Q: The target is a DUF982 domain-containing protein from Rhizobiaceae.

Target sequence: MDPKFWNKPICFEAASSQEWRIVNSTAEAALILMNQWPLASGKKLVKAKKVCIKVLEGKRSVDKARVAFMKAAKEARIPVEG

Starting antibody Fv: VH: QVQLQESGPGLVKPSETLSLTCTVSGGSVVDHFHLWGWIRQPPGKGLEWIGSIYGTDITAYNPSLKSRVTISVDTSKNQFSLKMNSMTAADTAVYYCARFGFIFGSSGINPLTLSVDYWGQGTLVTVSS VL: QSALTQPPSVSGAPGQRVAISCTGSSANTESINDVHWYQQLPRTAPKLLIYGSDKRPSGVPDRFSGSQSGTSASLVITGLQPEDEADYFCQSSDFLTMTTVFGTGTKVTVL

A: All the structures and binding effects discussed here are computed predictions, not measurements.

Q: With each chain numbered sequentially, the first edit is heavy-chain L112E, in CDR-H3. Leu112 rests against the target's Met1. What happens?

A: Predicted affinity decreases, and the starting design stays the baseline. No reliable pose emerges, but a charged carboxylate is probably a poor substitute for leucine beside a nonpolar methionine.

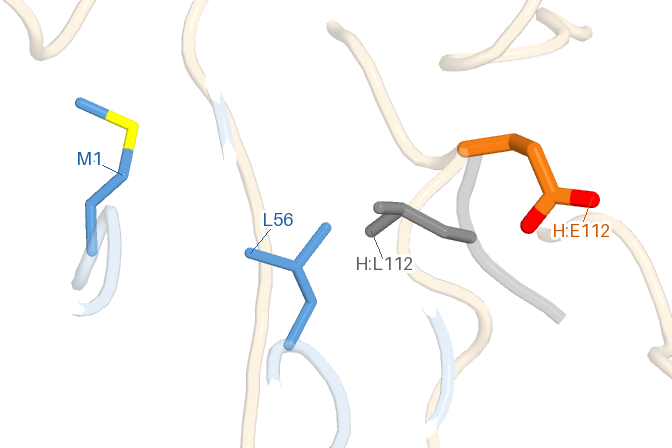
Heavy-chain L112E near the target's Met1 and Leu56, with the old side chain gray, the new one orange and target residues blue. The close-ups each come from a single predicted structure, whose polar contacts are dashed; the text goes by what most predictions agree on, which may be fewer bonds.

Q: Heavy-chain Phe33, in CDR-H1, touches the target's Pro3. How does F33V fare?

A: Computed binding is about level, so the baseline stands. Valine touches Pro3 and Met1, and light-chain Met98 picks up the target's Asn35. Meanwhile heavy-chain Leu112 loses Met1 and light-chain Phe95 loses the target's Leu56, so the shifts may cancel.

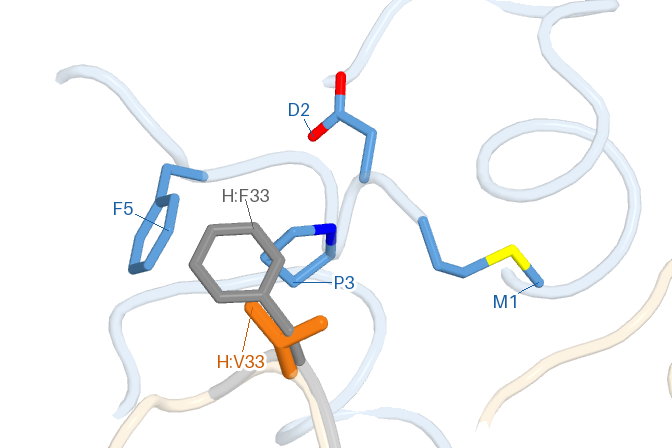
Heavy-chain F33V with the target's Met1, Asp2, Pro3 and Phe5.

Q: In CDR-H2, heavy-chain Tyr54 lies against Glu28 and Leu31 on a target helix. What about Y54L?

A: It is predicted to impair binding and is dropped. The pose is uncertain, though leucine may lack the broad, flat face needed to cover those residues.

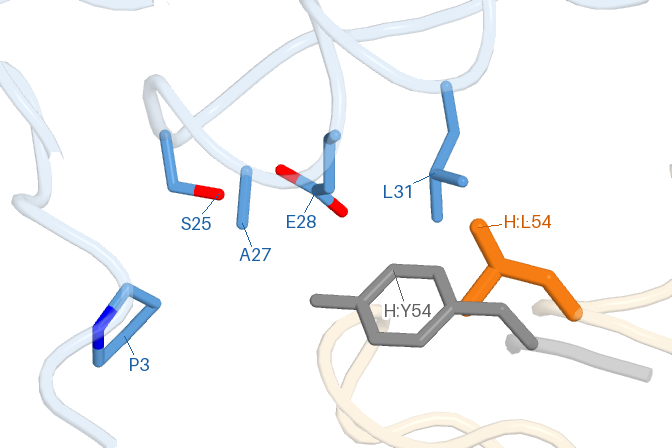
Heavy-chain Y54L with the target's Ala27, Glu28 and Leu31.

Q: Light-chain Thr100, in CDR-L3, has no consistent contact with the target. What does T100S do?

A: Predicted affinity increases greatly, and this design becomes the baseline. Serine makes no consistent contact either, and heavy-chain Leu112 loses the target's Met1, so the contacts don't explain the gain. Removing a methyl group might change how the loop settles.

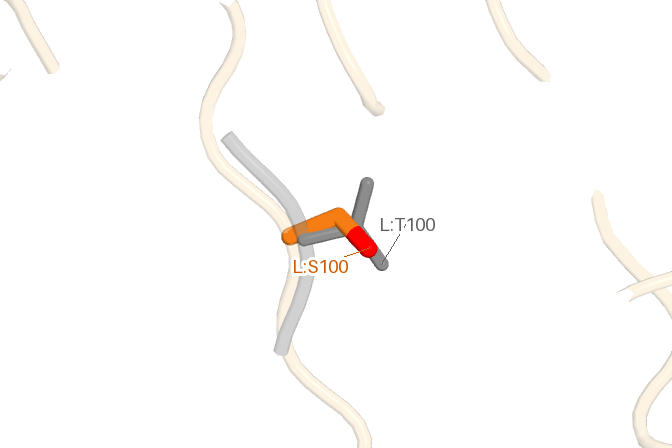
Light-chain T100S, with no target residue close enough to be drawn.

Q: Next is heavy-chain Y54D, replacing the ring that meets the target's Glu28 and Leu31. The result?

A: Computed binding goes down sharply, so Tyr54 stays. There is no trustworthy pose, but aspartate gives up the ring and would likely bring a negative charge near Glu28.

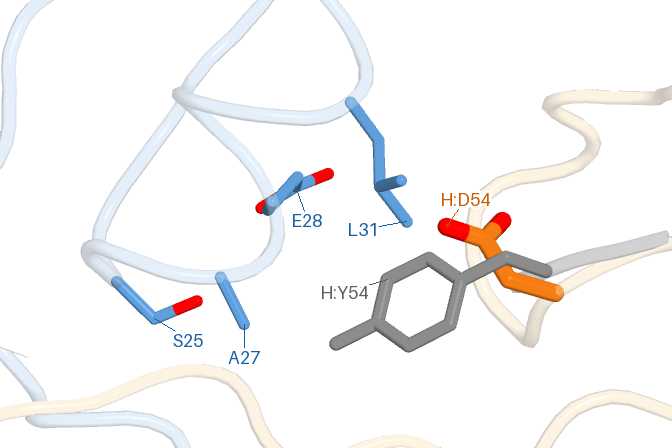
Heavy-chain Y54D laid onto the earlier design's pose, with the target's Glu28 and Leu31.

Q: In the current baseline, heavy-chain Phe33 touches the target's Met1 and Pro3. How does F33I compare?

A: The prediction hardly moves, and the edit isn't kept. Isoleucine holds the same partners, suggesting that an aliphatic side chain can do this packing too. Heavy-chain Ile58 gains the target's Gln36, while contacts with the target's Ile53, Leu56 and Met34 are lost elsewhere.

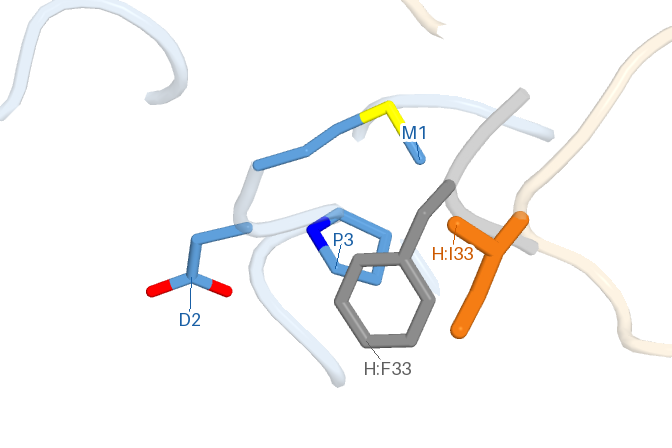
Heavy-chain F33I with the target's Met1, Asp2 and Pro3.

Q: Light-chain Phe95, in CDR-L3, sits against the target's Ala27, Leu31 and Leu56. What follows from F95L?

A: That design is a much poorer predicted binder and is set aside. No pose is dependable. Leucine is still hydrophobic, so this nonpolar patch probably calls for phenylalanine's size and shape as well.

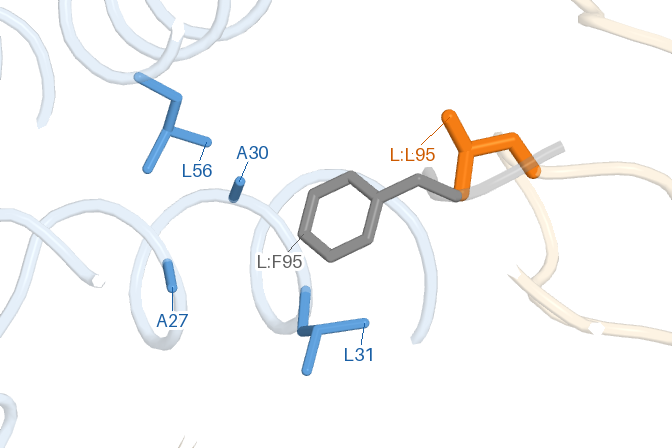
Heavy- and light-chain edit close-ups continue with light-chain F95L beside the target's Ala27, Leu31 and Leu56.

Q: What about heavy-chain Y54I, where tyrosine covers the target's Glu28 and Leu31?

A: It comes out far behind in the prediction, leaving the baseline as it is. The complex has no convincing pose. As with leucine, a branched hydrocarbon seems unable to stand in for the ring.

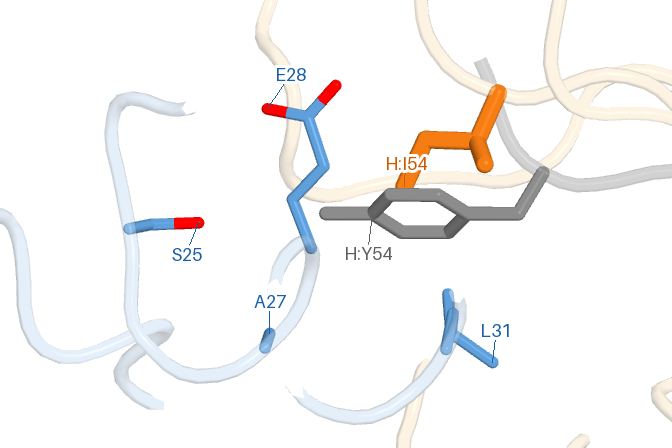
Heavy-chain Y54I with the target's Ala27, Glu28 and Leu31.

Q: Heavy-chain F33Y adds a hydroxyl to the ring touching the target's Met1 and Pro3. What is the effect?

A: Computed binding goes up, and Tyr33 joins light-chain Ser100 in the baseline. Tyrosine keeps the old partners and also reaches the target's Asp2 and Phe5. Wider coverage of the N-terminal loop may explain the gain, as no new hydrogen bond appears.

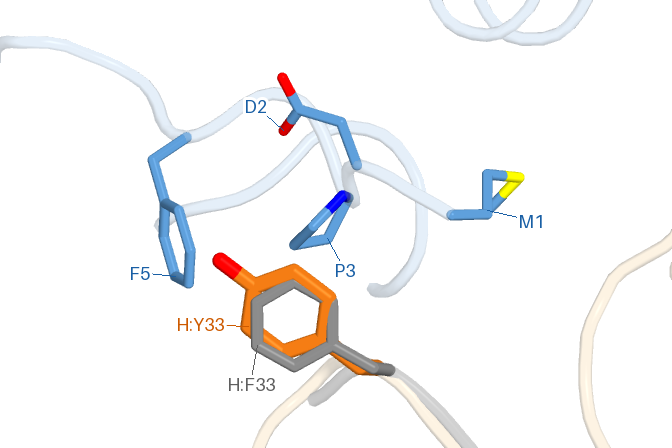
Heavy-chain F33Y with the target's Met1, Asp2, Pro3 and Phe5.

Q: Heavy-chain Leu112 now touches the target's Met1 and Leu56. How does L112E do on this baseline?

A: Predicted affinity decreases steeply, so leucine remains. Glutamate finds no lasting partner, and heavy-chain Phe104 loses the target's Glu57. Both results at this position suggest that the nonpolar surface disfavors a negative charge.

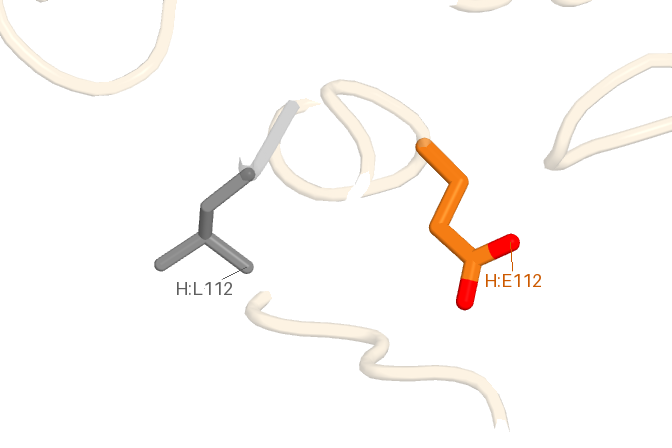
Heavy-chain L112E, with the old binder laid onto the new pose and no target residue close enough to be drawn.

Q: Light-chain F95Y puts a hydroxyl on the ring facing the target's Ala27, Leu31 and Leu56. How does it turn out?

A: It is predicted to impair binding severely and isn't carried forward. The pose can't be trusted, but the hydroxyl may be hard to accommodate among those nonpolar side chains.

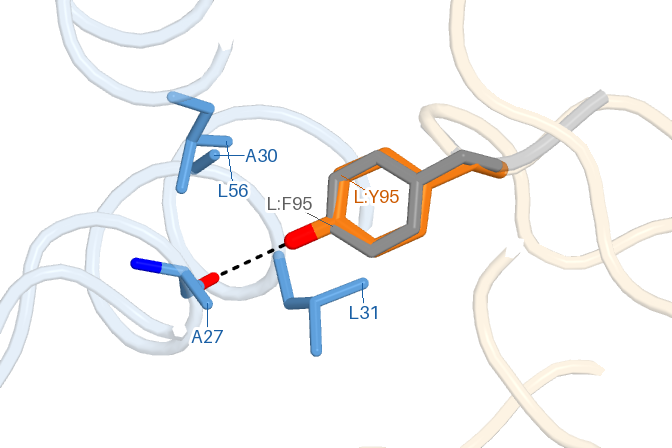
Light-chain F95Y with the target's Ala27, Ala30, Leu31 and Leu56.

Q: Heavy-chain Phe102, in CDR-H3, touches the target's Met1. What happens with F102W?

A: This design comes out ahead in the prediction and takes over as the baseline. Tryptophan keeps Met1 and adds the target's Pro3 and Ala27. Its larger ring system plausibly bridges the N-terminal loop and the helix.

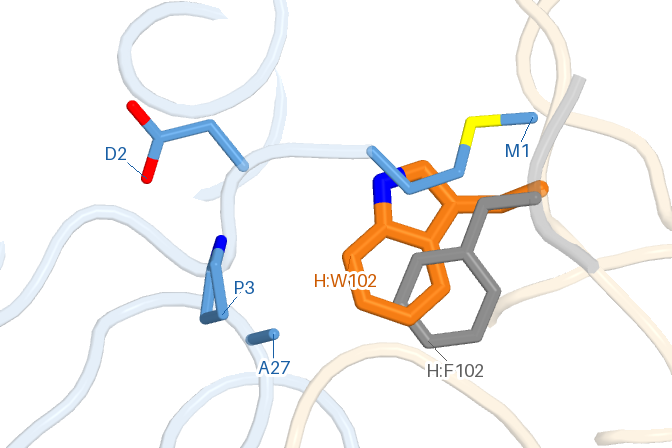
Heavy-chain F102W with the target's Met1, Asp2, Pro3 and Ala27.

Q: Heavy-chain Tyr54 still rests on the target's Glu28 and Leu31. What does Y54N give?

A: A far poorer predicted binder, which is discarded. The antibody takes a different pose, with asparagine against the target's Asn35. A small polar side chain apparently can't hold the original arrangement, even without a charge.

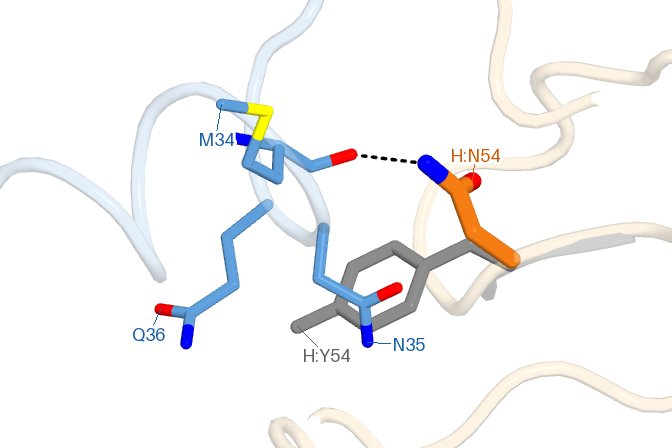
Heavy-chain Y54N, with the old binder laid onto the new pose, near the target's Met34, Asn35 and Gln36.

Q: With heavy-chain Trp102 in place, light-chain Phe95 still meets the target's Ala27, Leu31 and Leu56. How does F95Y fare here?

A: Computed binding goes down a long way, so Phe95 stays. Tyrosine hydrogen-bonds to the backbone of Ala27 and keeps Leu31, but loses Leu56. The new bond seemingly doesn't make up for the disturbed nonpolar packing.

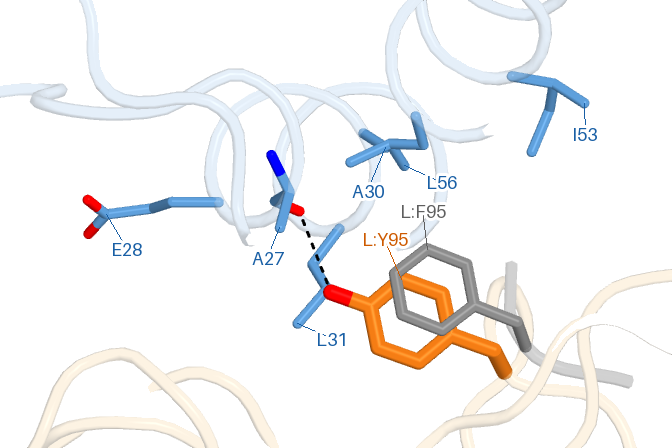
Light-chain F95Y with the target's Ala27, Leu31 and Leu56.

Q: Heavy-chain Y54H puts a different ring where tyrosine touches the target's Glu28 and Leu31. What is predicted?

A: Predicted affinity decreases markedly, and the baseline holds. Histidine keeps Leu31 but not Glu28. Heavy-chain Leu112 also loses the target's Ile53, and light-chain Phe95 its Leu56. This ring is probably too small and polar.

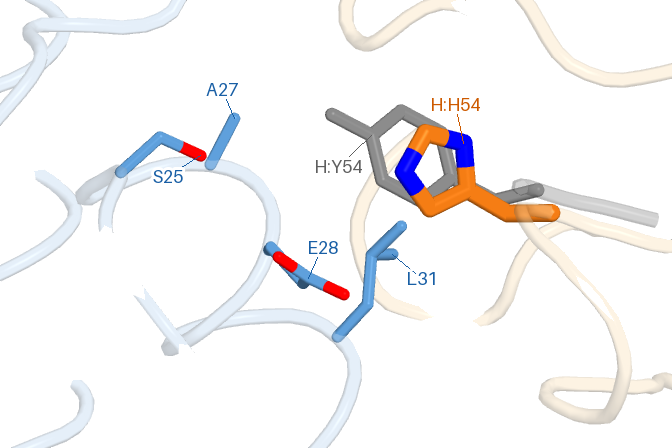
Heavy-chain Y54H with the target's Ala27, Glu28 and Leu31.

Q: And heavy-chain Y54F, which removes the hydroxyl from the ring on the target's Glu28 and Leu31?

A: Computed binding is essentially unchanged, and tyrosine is retained. Phenylalanine keeps both partners. Elsewhere, heavy-chain Ile58 gains the target's Ile32, while contacts with the target's Ile53, Leu56 and Ala30 drop away. Across this position's variants, the six-membered aromatic ring appears to matter and the hydroxyl very little.

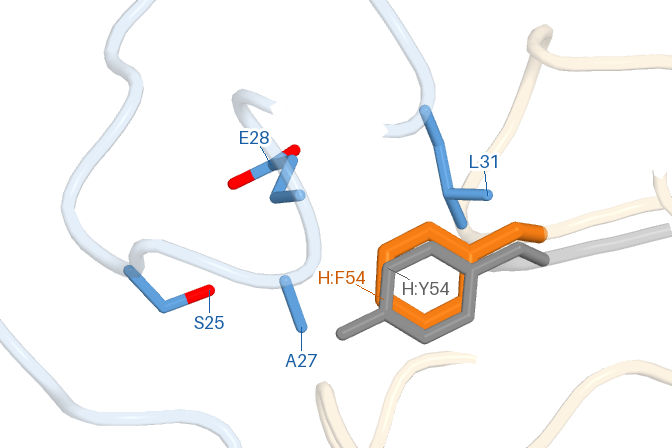
Heavy-chain Y54F with the target's Ala27, Glu28 and Leu31.

Q: Which design is best overall?

A: The one combining light-chain T100S with heavy-chain F33Y and F102W. It is a far better predicted binder than the start, and its interface is modelled with confidence.

Final sequence: VH: QVQLQESGPGLVKPSETLSLTCTVSGGSVVDHYHLWGWIRQPPGKGLEWIGSIYGTDITAYNPSLKSRVTISVDTSKNQFSLKMNSMTAADTAVYYCARFGWIFGSSGINPLTLSVDYWGQGTLVTVSS VL: QSALTQPPSVSGAPGQRVAISCTGSSANTESINDVHWYQQLPRTAPKLLIYGSDKRPSGVPDRFSGSQSGTSASLVITGLQPEDEADYFCQSSDFLTMTSVFGTGTKVTVL

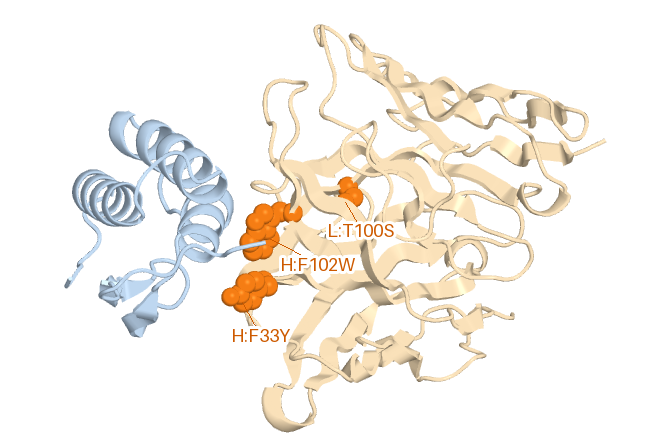
The whole final complex, with the target pale blue, the binder pale orange and side chains that differ from the start as orange spheres.

Q: What does this target want from a binder?

A: The predictions favor aromatic and nonpolar coverage of its helices and N-terminal loop. They prefer tyrosine or phenylalanine at heavy-chain 54, over the target's Glu28 and Leu31, and phenylalanine at light-chain 95, against Ala27, Leu31 and Leu56. Around the target's Met1 and Pro3, they favor heavy-chain Tyr33 and Trp102. Heavy-chain Leu112 suits the target's Ile53 and Leu56, and light-chain Ser100 helps without a steady contact.

Heavy-chain Asp57 forms a salt bridge with the target's Arg21, and light-chain Leu96 packs against its Ala30, Met34 and Ile53, though neither is tested by an edit.

The predictions argue against glutamate at heavy-chain 112, aliphatic or small polar side chains at heavy-chain 54, and either leucine or an added hydroxyl at light-chain 95.